Fitting a minibinder to an Arthrobacter primase-associated domain

The surface this binder covers is built from several short helical stretches and a loop. The loop displays an isoleucine and two prolines along with exposed backbone, and charged side chains lie on either side. The target is a DNA primase/nucleoside triphosphatase C-terminal domain-containing protein from an unclassified Arthrobacter.

Target sequence: MNSPQIRLFLRDCIVRDETTDDALDLDAAYGLYVSWCVLNRKIPVPDHTFRTALHLEGIRPRKQGRTHILPGLRMTGPAATDYILNSSPNWAEGDPIDGQPFAPAAG

The starting minibinder, 78 residues long: NFYALLKKFLSKEQYNDFMNNLGGFGGSSRRNIELYARGVTKQVIMAASESELKDAERRARMIEELKEEIIRAIEAAQ

Modelled complex:
Amino acid sequence: MNSPQIRLFLRDCIVRDETTDDALDLDAAYGLYVSWCVLNRKIPVPDHTFRTALHLEGIRPRKQGRTHILPGLRMTGPAATDYILNSSPNWAEGDPIDGQPFAPAAG
Amino acid sequence: NFYALLKKFLSKEQYNDFMNNLGGFGGSSRRNIELYARGVTKQVIMAASESELKDAERRARMIEELKEEIIRAIEAAQ
């Protein structure tokens, strides 16, 4: 991945706001990056390469439990809208995330 | 047939990027591989929509098939 691509992604999609405790989940940042790539007709890089590119731009993930977060960052822009609307076809509505098979509640 | 489809609808640069990236998902979560595959699939479908995919049912089926083929290609390259 070249640095100009990741810089354009950050310019278009990421806002730094350290006045709150908000943090952007690293996996959410990758999904946002993929949405940005679609809107810009670019093939995304693998998630590990994306993480490395963030690090080279001075953005270091911090471990929080089993996940990694980007403190002080939040998403913005049309790619964020696309990501939010399309990233949760089965998860954001509650039922599919529960993942319960149709096994009867038998008594 | 799958790689021929990608060559048909992706630009030369896009196809080369896709092929160069296949081996880079070692240790990646299924979620992130699916997001990547969905993203590449959307680009192919956007390119194909202008000429060949006017039937919504056929388009939906192709989207799922492409996503699964991309995931299989990634898994095979690890």

Every structure and outcome here comes from computation, and none has been measured. Each round mutates the template, meaning the best design so far.

Round 1. With N32A, L35I and R38H applied, predicted binding is maintained. In the binder's third helix, Ala32 gives up hydrogen bonds to target Asp27 and Asp47, while Ile35 settles against target Tyr30 and Val34 and His38 bonds to the backbone of target Asn86. The gains may offset the losses, or neither may matter much.

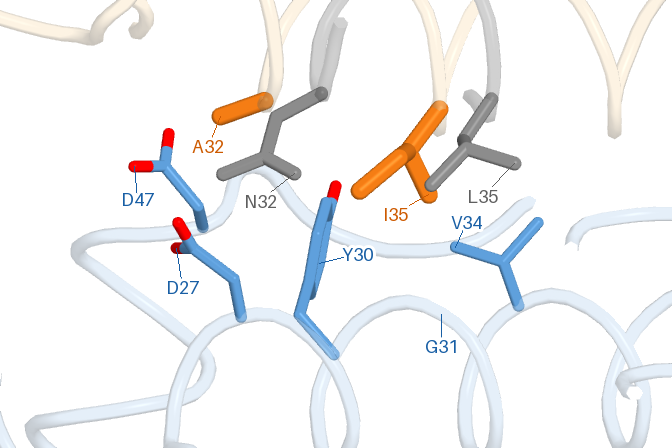
L35I and N32A near target Asp27, Tyr30, Val34 and Asp47, with old side chains gray, new ones orange and target residues blue. Only one of the repeated predictions is pictured each time, with dashes for its possible hydrogen bonds; the text goes by what most predictions agree on, which may be fewer bonds.

Round 2. With G24V, the binder is expected to bind less avidly. The new loop valine rests on target Pro46, which glycine only grazed, but binder Asn21 and Gln43 lose their hydrogen bonds to the target loop's backbone. A branched side chain here may shift the binder's seating.

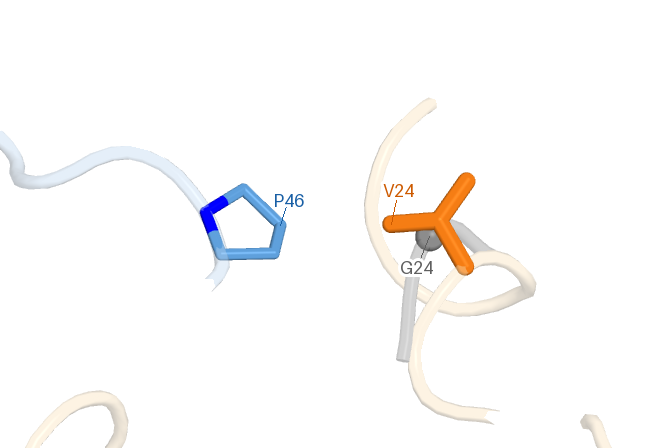
G24V beside target Pro46.

Round 3. The computed verdict on Q43L is beneficial. In the third helix, glutamine lay against target Val38 and Arg41 and bonded to the backbone of target Lys42. Leucine trades that bond for contact with target Ile43, probably a better match for this largely nonpolar nook. Binder Lys42 also gains a salt bridge to target Asp82, and binder Met46 meets target Arg41. This becomes the template.

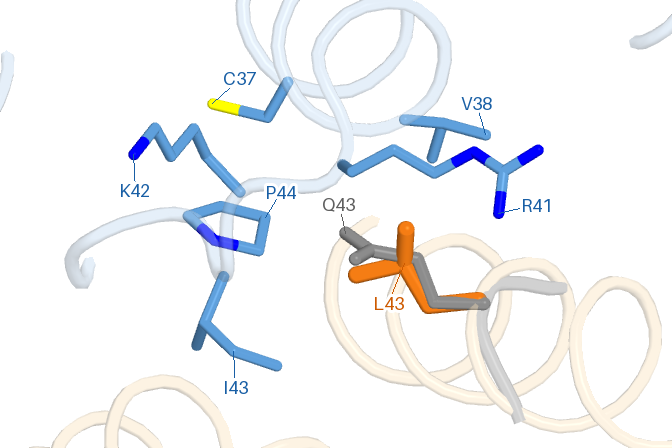
Q43L among target Val38, Arg41, Lys42 and Ile43.

Round 4. Relative to the template, N32P is predicted to make an equivalent binder. Proline stays against target Tyr30 and Asp47 without asparagine's hydrogen bonds, suggesting that those bonds add little.

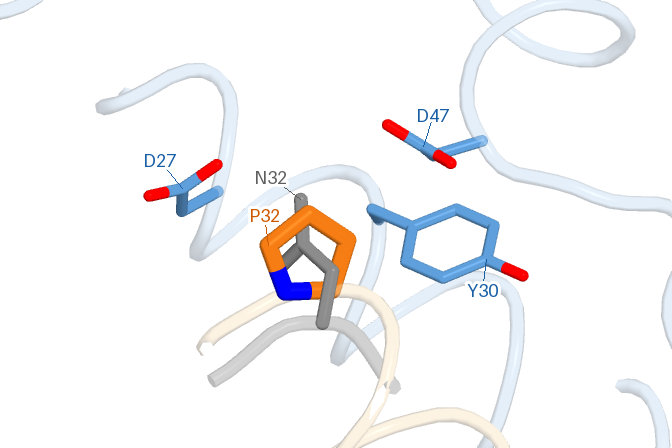
N32P with target Asp27, Tyr30 and Asp47.

Round 5. The R38K variant performs like the template in the model. Lysine bonds to the backbone of target Asn86, which arginine only brushed. Competition from water may leave such a bond worth little.

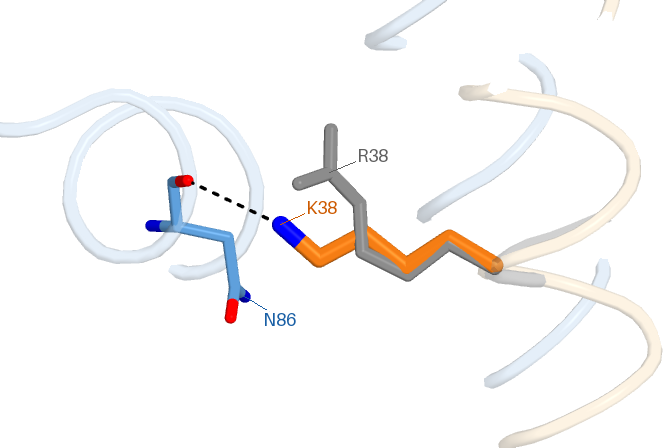
R38K beside target Asn86.

Round 6. The L35F variant's predicted affinity is about the same as the template's. Leucine hardly reached the target, whereas the ring lies against target Tyr30, Gly31 and Tyr83. The contacts do not explain why this brings no benefit.

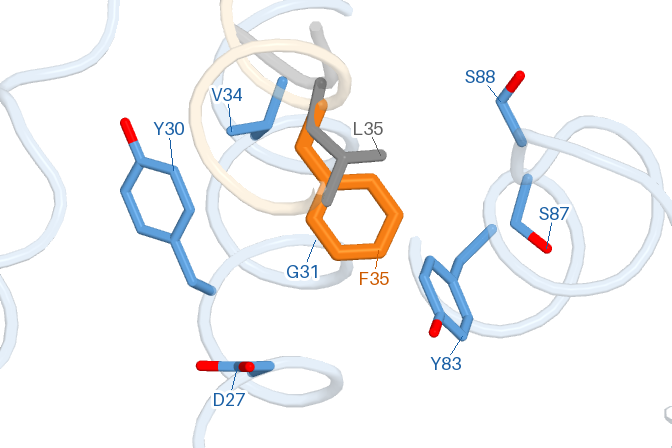
L35F near target Tyr30, Gly31, Val34 and Tyr83.

Round 7. With L43K applied, modelled binding is greatly reduced. Lysine still reaches target Arg41 and Ile43 but leaves Val38, and binder Asp17 and Val40 both lose target Ile43. A positive charge probably sits poorly in a nonpolar nook beside an arginine.

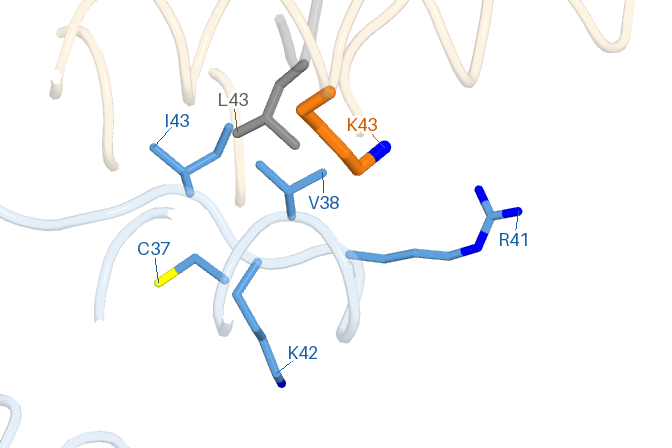
L43K among target Val38, Arg41 and Ile43.

Round 8. With D17W, R31V and E50Y, the binder is expected to bind far less avidly. In the template, Asp17 touches target Ile43, Arg31 bonds to target Asp27 and Tyr83, and Glu50 forms a salt bridge with target Arg41. The variant cannot be placed reliably, so its contacts are unknown and no single mutation can be blamed.

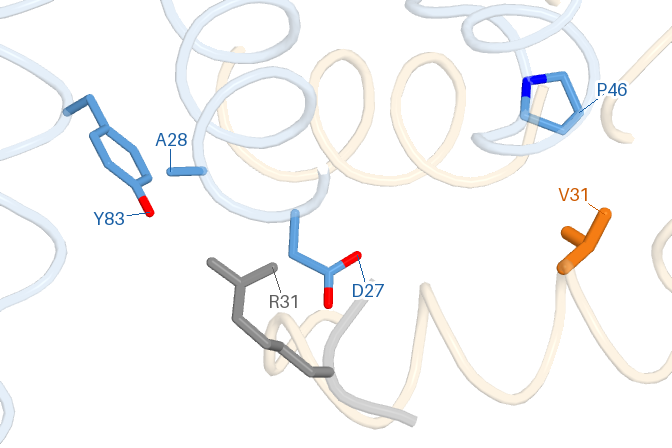
R31V laid onto the template's pose, near target Asp27 and Tyr83.

Round 9. The computed verdict on G24D is inconsequential. Aspartate touches target Pro46, and its backbone bonds to target His48. This position evidently accepts a side chain, so valine's trouble may lie in its branching or greasiness.

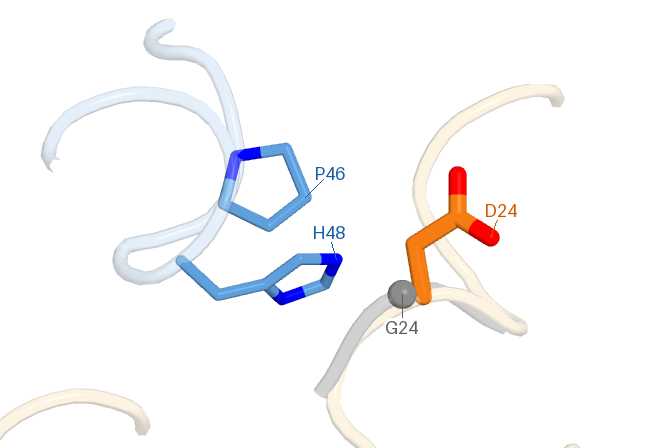
G24D with target Pro46 and His48.

Round 10. Relative to the template, Q14F is predicted to make a much poorer binder. In the second helix, glutamine touched target Ile43 and bonded to the backbone of target Arg41. Phenylalanine touches both but cannot form that bond. Binder Asp17 and Val40 lose target Ile43 and the bridge to target Asp82 disappears, as though the ring pries the interface apart.

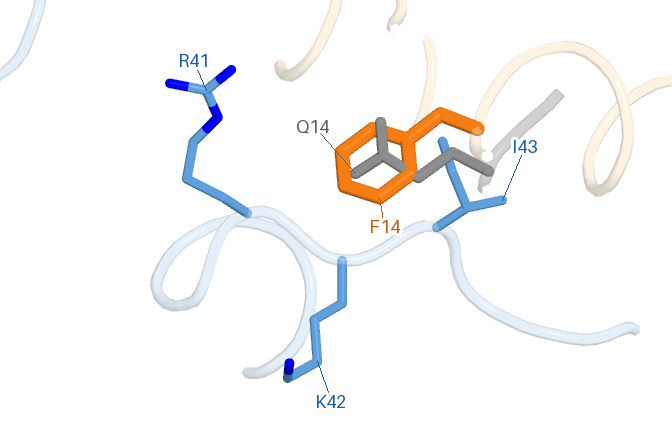
Q14F beside target Arg41, Lys42 and Ile43.

Round 11. With N32V, R38L and T41S, the modelled binder performs like the template. Val32 touches the same target residues as asparagine did, without hydrogen bonds, and Leu38 meets target Ser87. Binder position 41 makes no lasting contact either way.

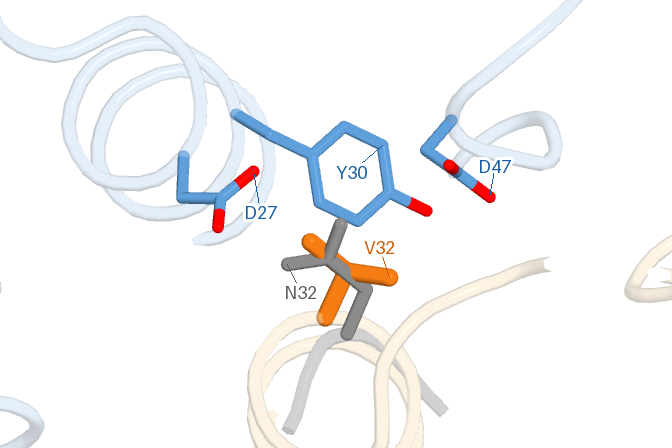
N32V with target Asp27, Tyr30 and Asp47.

Round 12. For L10F, F18L and L35G together, predicted affinity is lower than the template's. Phe10 and Leu18 both touch target Ile43, but binder Val40 loses it, and binder Gln14 loses its bond to target Arg41. Glycine may loosen the third helix, though its effect is not isolated.

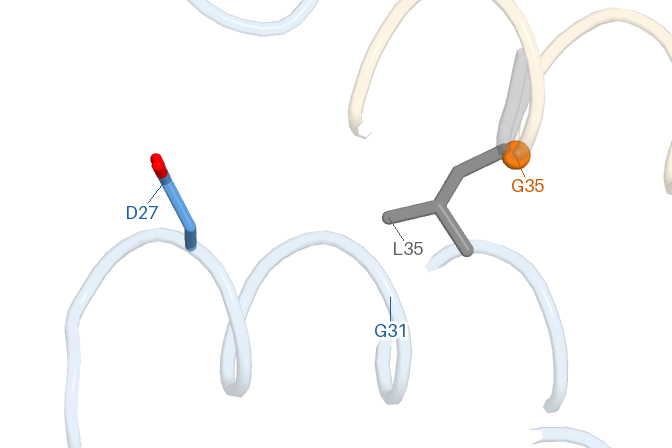
L35G near target Asp27 and Gly31.

Round 13. With S28Y applied, predicted binding is reduced. The small loop serine bonded to target Asp47 and His48, while tyrosine finds no lasting partner. Binder Asn21 also loses its bond to the backbone of target Pro44, so the bulky ring may disturb more than its own loop.

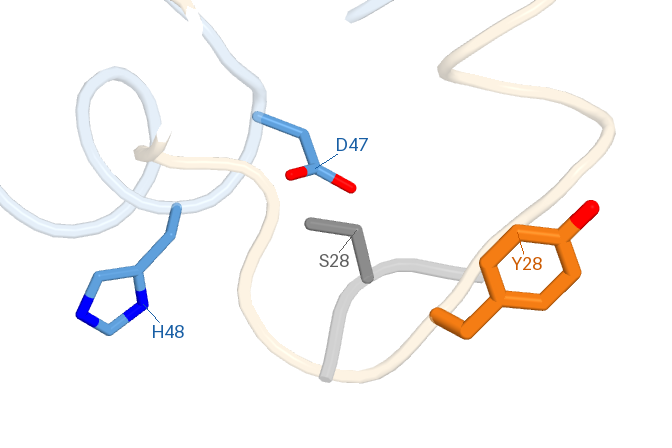
S28Y beside target Asp47 and His48.

Round 14. With Q14E, S28H and G39V, the binder is expected to bind far less avidly. No trustworthy arrangement of the complex emerges. Two hydrogen-bonding residues change, and valine adds bulk where glycine skimmed target Val34 and Val38. Any of these could be responsible.

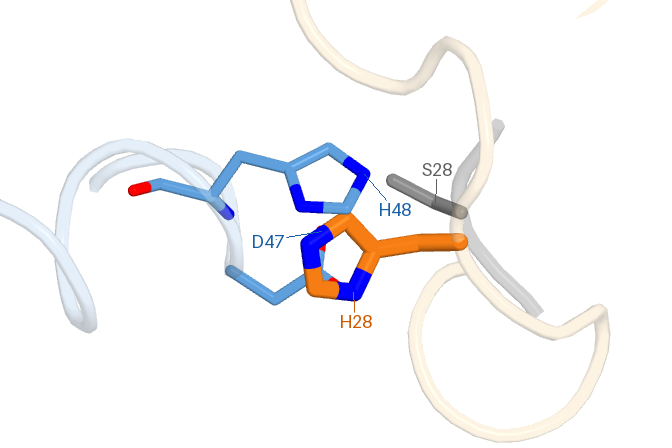
S28H laid onto the template's pose, near target Asp47 and His48.

Round 15. The computed verdict on E13R, F18M and G26D is detrimental. Binder position 13 stays off the interface, Met18 still touches target Ile43, and Asp26 keeps the backbone bond to target His48. The contacts leave this loss unexplained.

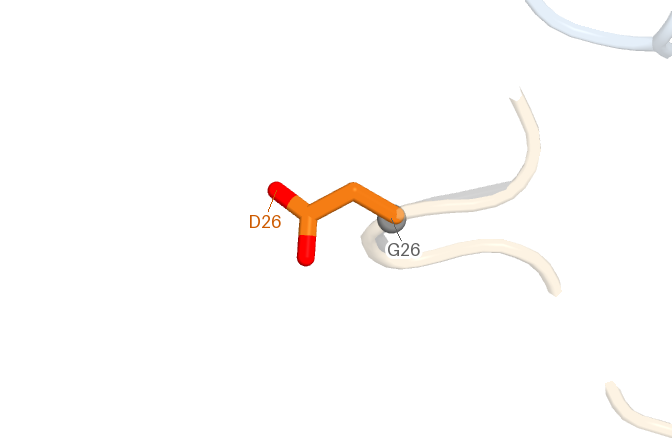
G26D, with no target residue close enough to draw.

Round 16. Relative to the template, N32S is predicted to make an equivalent binder. Serine drops the bond to target Asp27 but keeps the one to target Asp47 and stays against target Tyr30, again suggesting a permissive position.

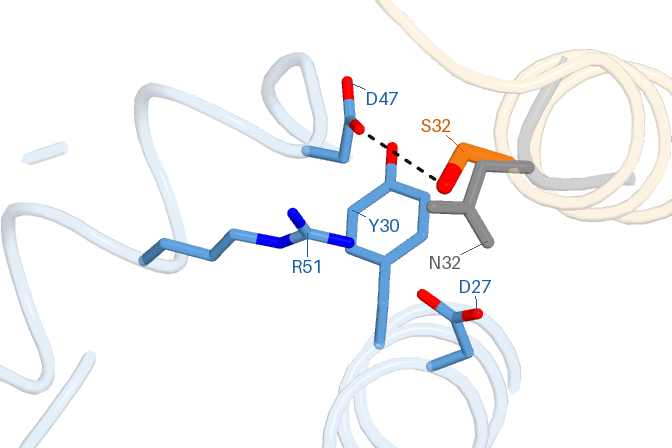
N32S with target Asp27, Tyr30 and Asp47.

Round 17. With Q14H, F25W and G27A, the modelled binder falls far short of the template. His14 and Trp25 preserve their predecessors' contacts, and Ala27 has no lasting partner. However, the bonds to target His48 from binder Gly26 and Ser28 give way to one from Gly24, and binder Val40 loses target Ile43. A reshaped binder loop is one possible cause.

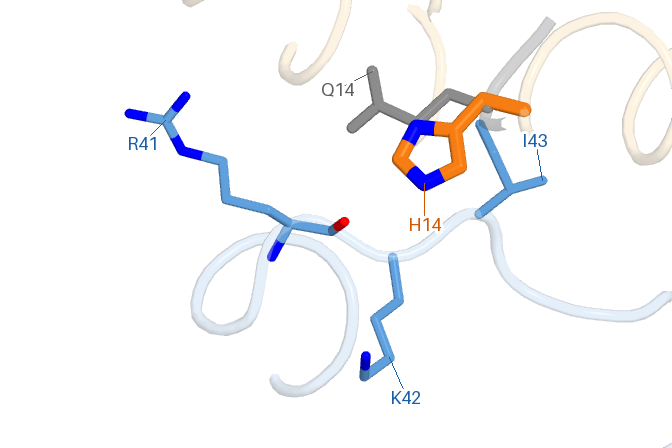
Q14H beside target Arg41, Lys42 and Ile43.

Round 18. For N1S, F18L and K42R together, predicted affinity is higher than the template's. Ser1 stays off the interface, Leu18 keeps contact with target Ile43, and Arg42, like lysine, lies against target Val38 and pairs with target Asp82. Binder Tyr36 gains a bond to the backbone of target Pro44 and contact with target Val45, while binder Ser28 releases target His48. The helices may seat better, but no mutation earns the credit alone. All three enter the template.

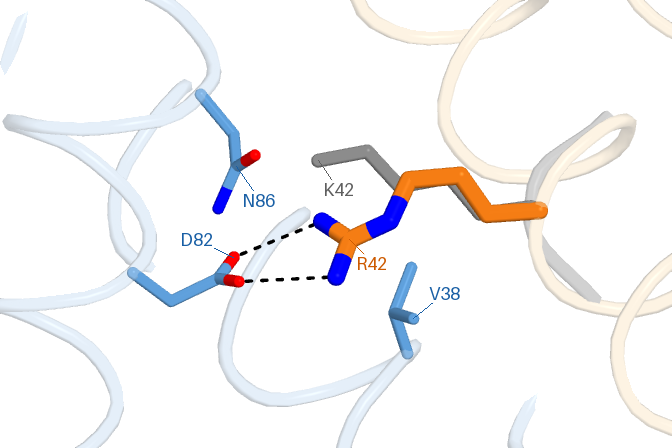
K42R with target Val38, Asp82 and Asn86.

Round 19. With N32P, R38L and S49A applied, predicted binding is maintained. Pro32 rests on target Tyr30 and Asp47 without a hydrogen bond, Leu38 touches target Ser87, and Ala49 stays clear. Binder Arg31 swaps its bonds to target Asp27 and Tyr83 for one to the backbone of target Ser87, at no apparent cost.

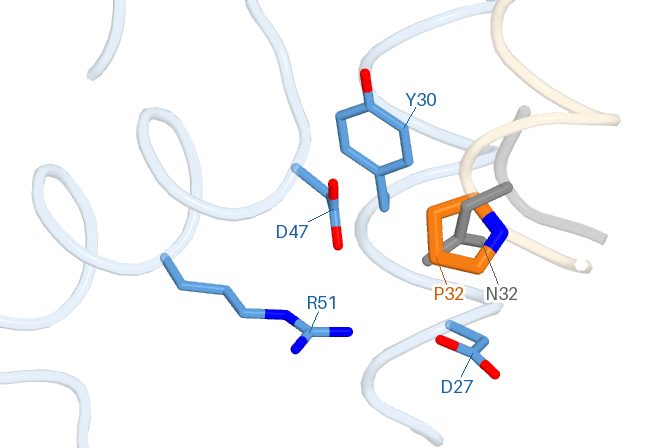
N32P near target Asp27, Tyr30 and Asp47.

The best design comes from round 18. It carries N1S, F18L, K42R and Q43L, has a confidently modelled interface, and is predicted to bind far better than the starting design.

Its sequence: SFYALLKKFLSKEQYNDLMNNLGGFGGSSRRNIELYARGVTRLVIMAASESELKDAERRARMIEELKEEIIRAIEAAQ

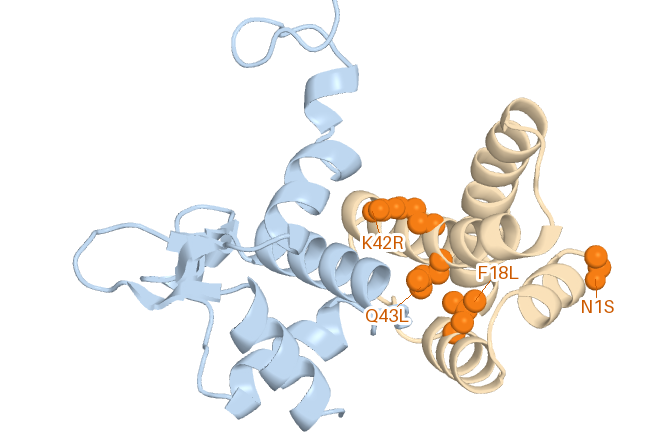
The final complex, with the target pale blue, the binder pale orange and the side chains changed from the start as orange spheres.

The predictions favor a binder that surrounds target Ile43, here using Gln14, Asp17, Leu18, Val40 and Leu43. The clearest preference is at binder position 43, where nonpolar leucine beats glutamine and lysine does much worse. Binder Gln14, Asn21 and Tyr36 supply hydrogen bonds to the target loop's backbone, and position 14 favors that slim polar side chain over phenylalanine. Complementary charges flank this patch, with binder Arg42 facing target Asp82 and binder Glu50 facing target Arg41.

In the binder's loop, the predictions favor a small hydrogen-bonding serine over tyrosine at 28, and glycine or aspartate over valine at 24. Binder positions 32 and 38 accept varied chemistry, and 35 accepts other large nonpolar residues, all without gain. Avoid changes that pull binder Val40 away from target Ile43, a loss that accompanies weaker predicted binding each time it appears.